User: The target is a CpXC domain-containing protein from the Terrabacteria group.

Target sequence: MGKLRLWVMCKSCGREFDTRMRLDRKSFERGTLAANYHLCPHCGQRLTYRKADYLIQEEQPKSTITPPE

Starting minibinder: SDEEEIEEVEEAFKELRKGMSEEDIKELDEIEREFLRILRRALEEGKLVNVFVQKDDNAAYLMIIVDGEKTKRKVKLKN

Folding the sequences together gives this model.
Amino acid sequence: MGKLRLWVMCKSCGREFDTRMRLDRKSFERGTLAANYHLCPHCGQRLTYRKADYLIQEEQPKSTITPPE
Amino acid sequence: SDEEEIEEVEEAFKELRKGMSEEDIKELDEIEREFLRILRRALEEGKLVNVFVQKDDNAAYLMIIVDGEKTKRKVKLKN
Repeated sequence: MGKLRLWVMCKSCGREFDTRMRLDRKSFERGTLAANYHLCPHCGQRLTYRKADYLIQEEQPKSTITPPE
Repeated sequence: SDEEEIEEVEEAFKELRKGMSEEDIKELDEIEREFLRILRRALEEGKLVNVFVQKDDNAAYLMIIVDGEKTKRKVKLKN
């Protein structure tokens, strides 16, 4: 609960992709992200992104697909 | 550029030092040296890297991720 999925829009090709980085909301809001390199799966460019570049998707608890852990 | 990203990490650690005791800063500085070594190597190898730092009233929390592999460090604050 409270995990954020971080997406970006590729600075080269303009397509959205999931960076696969997951942070809880408090950490994202309070933390400093630095040297954030991500590989665009659509065009293959490895580029850096700033905290403001991230598109935030709230991860909701789902019971039907994710086993309890 | 790679150099700009290295400077960004150095600046993030500089901000963390504010309000920390001299002893805690020594510990943080060792972690910064380790993280910069890891970062420079990762950049040389063309790997994906992310650095994340945060501080609350009790501790500084630091993480570097290289191609999904996480290295975490923590400095307990005395102030």

Expert: All structures and binding outcomes here are computed predictions, with no experimental measurements behind them.

User: In the first trial, is the binder mutation Val49→Leu predicted to gain affinity?

Expert: No, it reduces predicted affinity. Val49, in the binder's first strand, hydrogen-bonds backbone to backbone with the target's Tyr37 and rests against that residue. With leucine, the complex cannot be modelled reliably. The longer side chain may crowd Tyr37 and disturb the strand pairing.

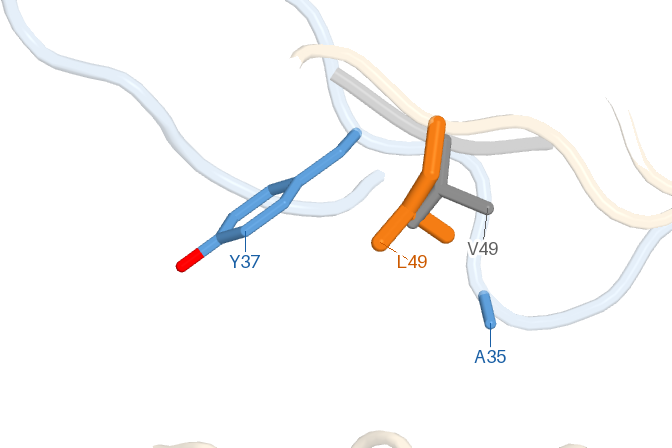
Val49→Leu is shown near the target's Ala35 and Tyr37, with the old side chain gray, the new one orange and target residues blue. Each close-up shows one of several predicted models, with close polar atoms joined by dashes; only those that persist from model to model count as bonds in the text.

User: Is predicted binding worse or better with Glu8→Asp?

Expert: Worse. From the binder's first helix, Glu8 touches the target's Ala34, hydrogen-bonds to the Ala35 backbone and forms a salt bridge with Arg50. The aspartate variant has no dependable binding position. It keeps the charge but is a carbon shorter, so it may not reach those partners.

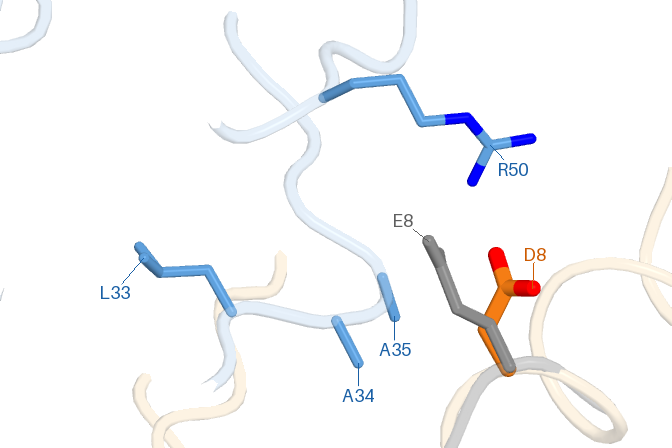
Glu8→Asp is overlaid on the earlier pose, beside the target's Ala34, Ala35 and Arg50.

User: Is modelled binding better after Tyr61→His, or not?

Expert: Not better; it is about the same. Neither residue makes lasting contact with the target from this spot in the binder's second strand, which probably explains the tolerance. The starting sequence remains the best design so far.

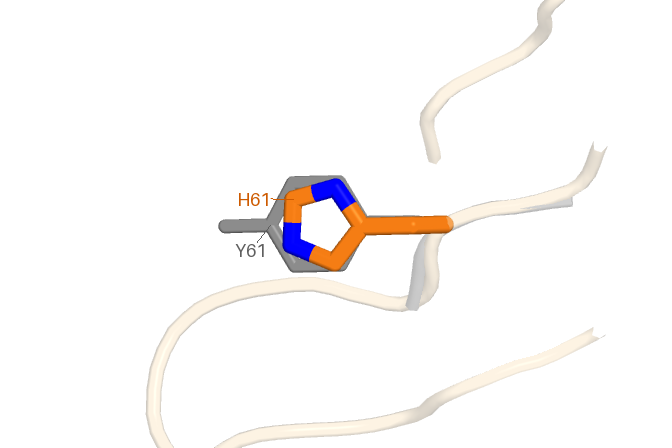
Tyr61→His is shown with no target residue near enough to draw.

User: Estimate whether Phe52→Glu improves, impairs or maintains binding.

Expert: It is predicted to impair it. Phe52, in the binder's first strand, lies against the target's Leu23, Ser27, Gly31 and Leu33. With glutamate, no convincing complex emerges. Replacing an aromatic ring with a charge on this largely nonpolar patch probably sacrifices both packing and favorable burial.

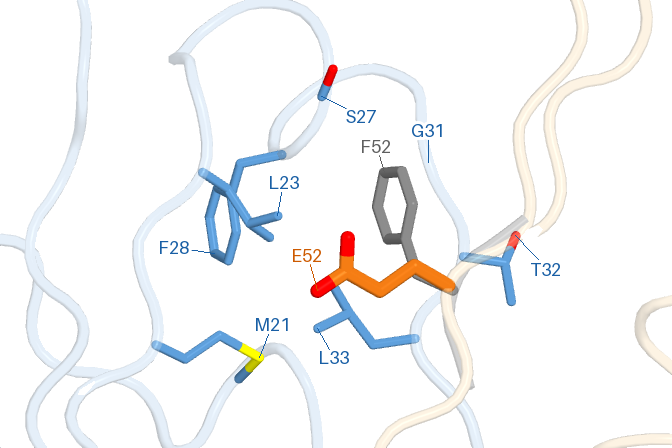
Phe52→Glu is superimposed on the earlier pose, among the target's Leu23, Ser27, Gly31 and Leu33.

User: Rate Asn50→Tyr: helps, hurts or neutral?

Expert: It hurts, by prediction. Asn50, on the same binder strand, touches the target's Met21 and hydrogen-bonds to Asn36 and His38. Tyrosine leaves the binder's placement uncertain. Its large ring is unlikely to reproduce the hydrogen bonds of a compact amide and may not fit.

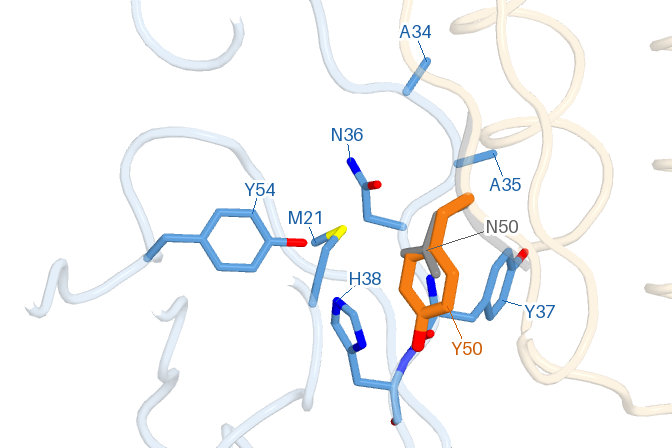
Asn50→Tyr is placed on the earlier pose, near the target's Met21, Asn36 and His38.

User: Is Ala12→Glu expected to raise affinity?

Expert: No, predicted affinity falls. Ala12, in the binder's first helix, sits against the target's Thr32, and the glutamate variant does not settle into a reliable complex. A negative charge may be poorly accommodated so close to that target strand.

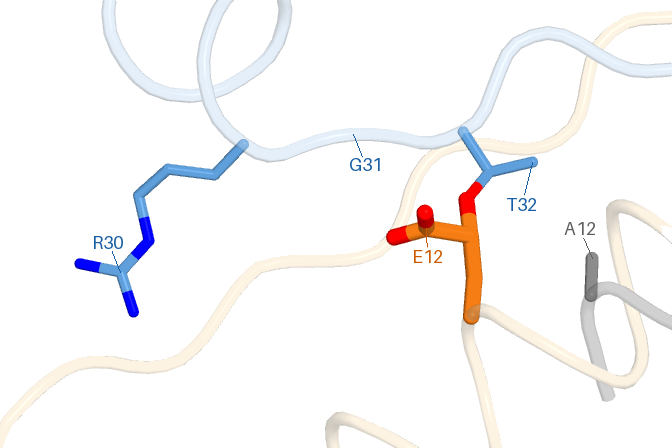
Ala12→Glu is shown beside the target's Arg30, Gly31 and Thr32.

User: Does binding come out worse or better with Asn50→Gly?

Expert: Worse, in the prediction, and the docking is uncertain. Glycine has no side chain to meet the target's Met21, Asn36 and His38, and it may loosen the binder's strand. Since both a larger and a smaller residue lose ground, asparagine's particular shape and hydrogen bonding appear to matter.

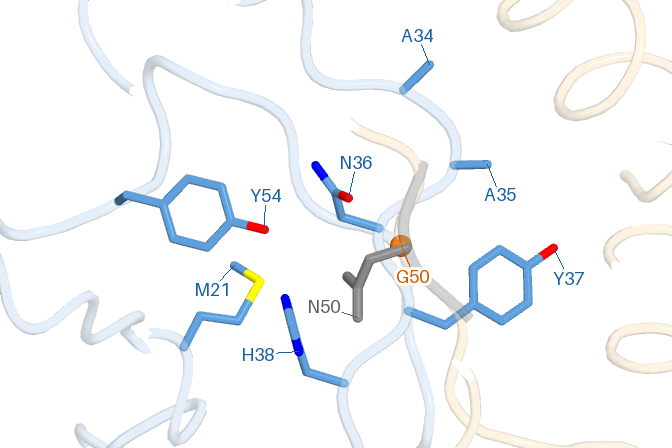
Asn50→Gly is shown with the target's Met21, Asn36 and His38.

User: Is predicted binding better after Gln54→Met, or not?

Expert: Better, yes. Gln54, in the binder's first strand, touches and hydrogen-bonds to Ser27 in a target helix. Methionine gives up that bond but spreads across Ser27, Arg30 and Gly31. Elsewhere, the binder's Glu5 loses its hydrogen bond to the target's Ala35 backbone. The broader packing of a flexible, nonpolar chain seems to outweigh these losses, and Met54 is carried forward in the best design so far.

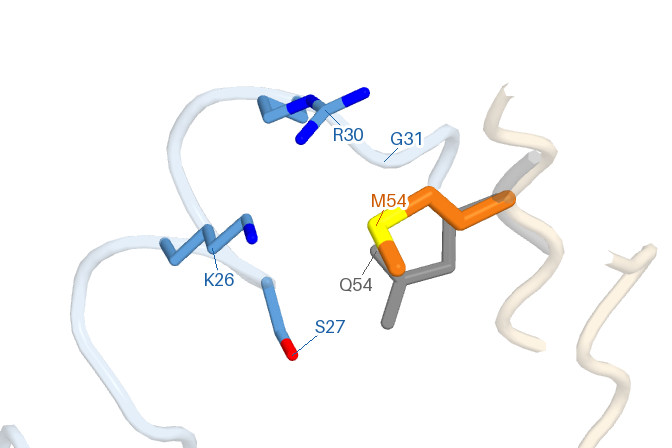
Gln54→Met is shown against the target's Ser27, Arg30 and Gly31.

User: Would you expect Phe52→Leu to improve, impair or maintain binding?

Expert: It likely impairs it, according to the model. Leucine still meets the target's Leu23, Gly31 and Leu33 but misses Ser27, and the binder's Val9 loses contact with the target's Ala34. Taken with the glutamate trial, this suggests the patch needs the breadth of a ring as well as nonpolar character.

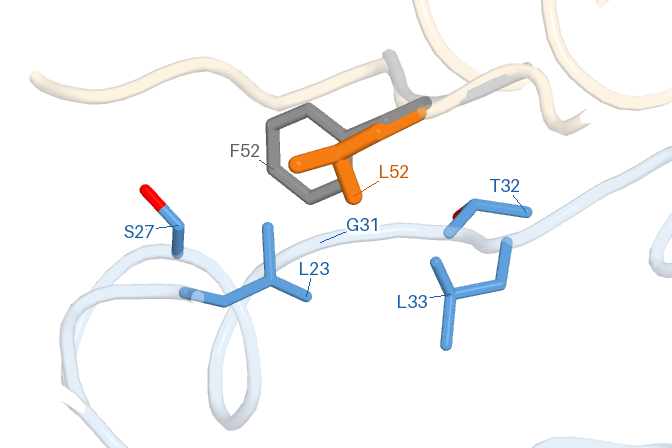
Phe52→Leu is shown among the target's Leu23, Ser27, Gly31 and Leu33.

User: How does Asp2→Phe rate: helpful, harmful or neutral?

Expert: Harmful to predicted binding. Asp2, at the start of the binder's first helix, hydrogen-bonds to the target's Tyr37. Phenylalanine's side chain cannot make that bond, which may be why the model finds no trustworthy arrangement for this variant.

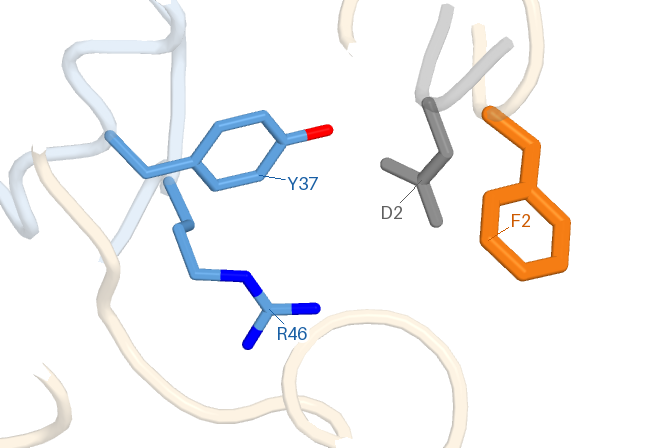
Asp2→Phe is shown near the target's Tyr37 and Arg46.

User: Does Ile65→Met bring a predicted gain in affinity?

Expert: No, predicted affinity is essentially unchanged. This position in the binder's second strand has no persistent target contact with either nonpolar residue. The best design so far keeps Ile65.

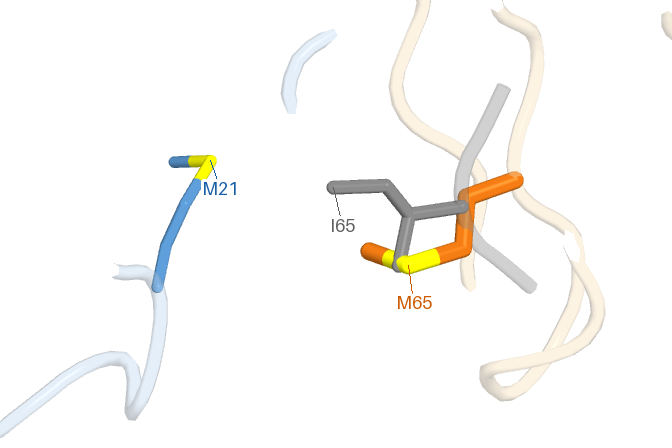
Ile65→Met is shown with the target's Met21.

User: Is modelled binding worse or better with Val49→Pro?

Expert: Far better. In the best design so far, Val49 has its backbone hydrogen bond with the target's Tyr37 but no longer packs against it. Proline keeps the bond and restores the packing. Lacking a backbone NH, it must be bonding through its carbonyl, and its compact ring may hold the strand in a shape suited to pairing.

Meanwhile, the binder's Glu8 and Val51 stop packing against the target's Ala34, and Glu8 loses its hydrogen bond to the Ala35 backbone, so contacts alone do not explain so large a gain. Pro49 joins Met54 in the best design so far.

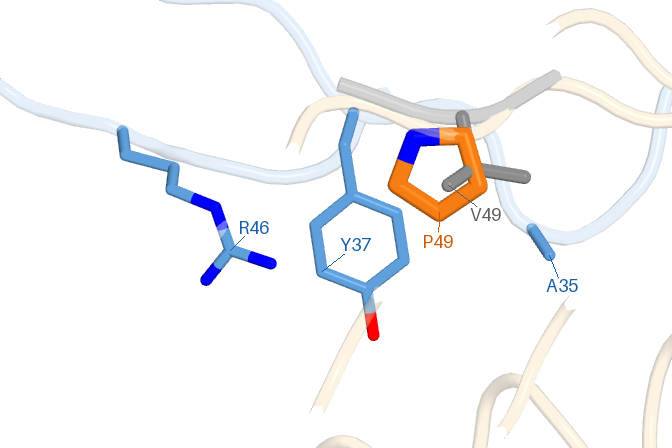
Val49→Pro is shown beside the target's Ala35, Tyr37 and Arg46.

User: Is binding expected to be better after Pro49→Leu, or not?

Expert: No, the prediction is far worse. Proline's backbone bond and snug contact with the target's Tyr37 give way to an uncertain complex. Leucine now trails both valine and proline here, suggesting that this position needs a compact residue that restrains the backbone.

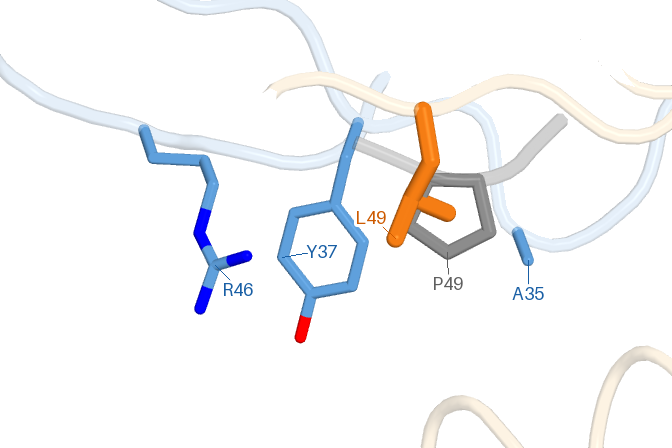
Pro49→Leu is shown near the target's Ala35, Tyr37 and Arg46.

User: Estimate whether Ala12→Met strengthens, weakens or maintains binding.

Expert: It likely maintains predicted binding. The binder's Ala12 now only grazes the target's Thr32, whereas methionine lies along Thr32, Leu33 and Ala34. The added contact brings no clear benefit, so Ala12 stays. Because a long neutral chain fits, glutamate's earlier penalty may owe more to charge than to size.

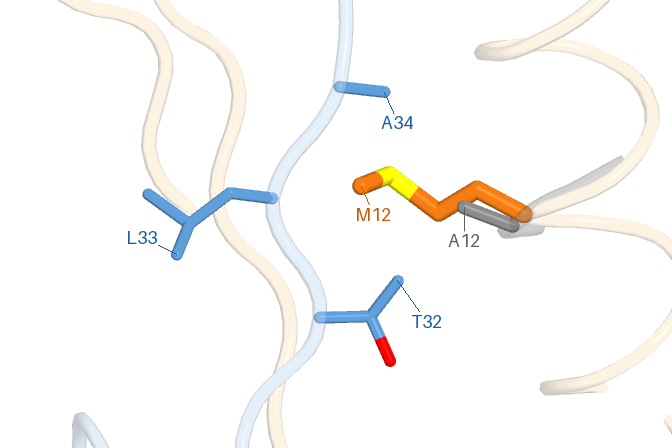
Ala12→Met is shown alongside the target's Thr32, Leu33 and Ala34.

User: Rate Val51→Tyr: does it help, hurt or make no difference?

Expert: It hurts predicted binding greatly. Val51, in the binder's first strand, pairs through its backbone with the target's Ala34. With tyrosine, the model cannot place the binder reliably. Small, branched valine suits a strand, while a bulky ring could disrupt the binder's packing or push the paired strands apart.

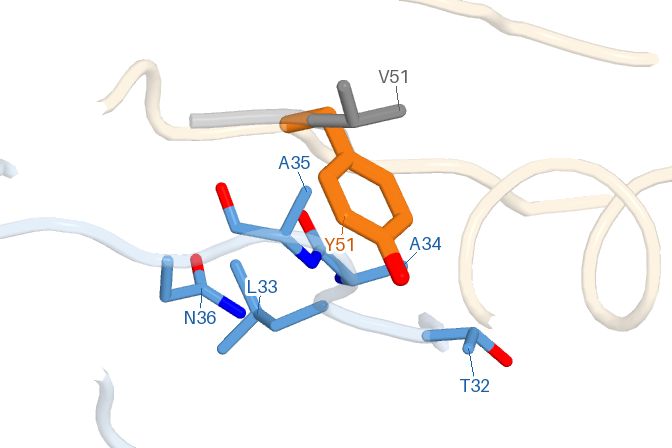
Val51→Tyr is overlaid on the earlier pose, near the target's Leu33, Ala34 and Ala35.

User: Is Leu48→Phe predicted to increase affinity?

Expert: No, predicted affinity drops sharply. Leu48, in the loop before the binder's first strand, nestles against the target's Tyr37, His38, Leu39 and Arg46. Phenylalanine yields no credible complex. Although also nonpolar, its larger, flat ring probably fits this surface poorly.

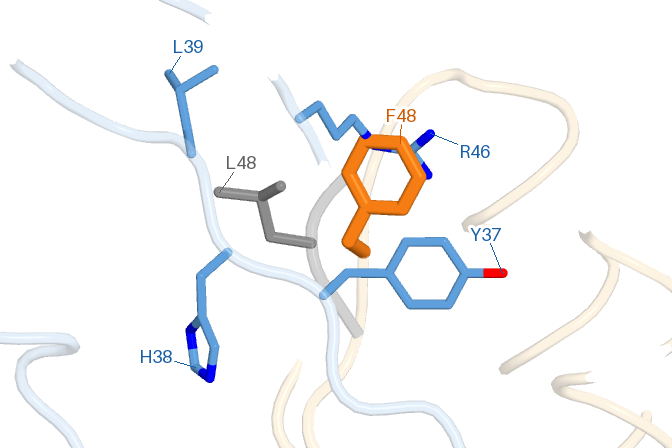
Leu48→Phe is superimposed on the earlier pose, among the target's Tyr37, His38, Leu39 and Arg46.

User: Which design is best overall?

Expert: The one carrying Gln54→Met and Val49→Pro. It is predicted to bind far better than the starting design, and its interface is modelled with confidence.

Final sequence: SDEEEIEEVEEAFKELRKGMSEEDIKELDEIEREFLRILRRALEEGKLPNVFVMKDDNAAYLMIIVDGEKTKRKVKLKN

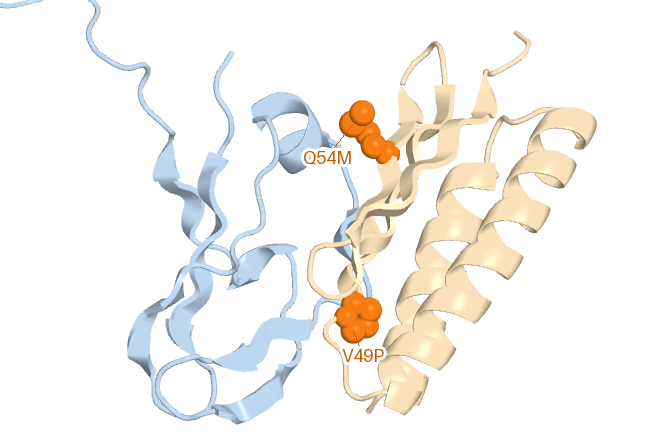
The whole final complex is shown with the target pale blue, the binder pale orange and the changed side chains as orange spheres.

User: What does this target want from a binder?

Expert: The predictions favor a strand that pairs with the target's backbone, joining binder positions 49, 51 and 53 to the target's Tyr37, Ala34 and Thr32. Along this binder segment, they favor aliphatic leucine at 48, rigid proline at 49, hydrogen-bonding asparagine at 50 and compact valine at 51. Phenylalanine's ring at 52 covers the target's Leu23 and Leu33, while flexible, nonpolar methionine at 54 lies across Ser27, Arg30 and Gly31.

On the binder's first helix, they favor Asp2 for its hydrogen bond to the target's Tyr37, and Glu8 for reaching the target's Arg50. Binder position 12 accepts neutral alanine or methionine, and positions 61 and 65 tolerate the substitutions tried.

The predictions argue against extra bulk at binder positions 48 through 51, glycine at 50, a smaller residue at 52 and negative charge at 12 or 52. They also disfavor shortening Glu8 or replacing Asp2 with a nonpolar ring.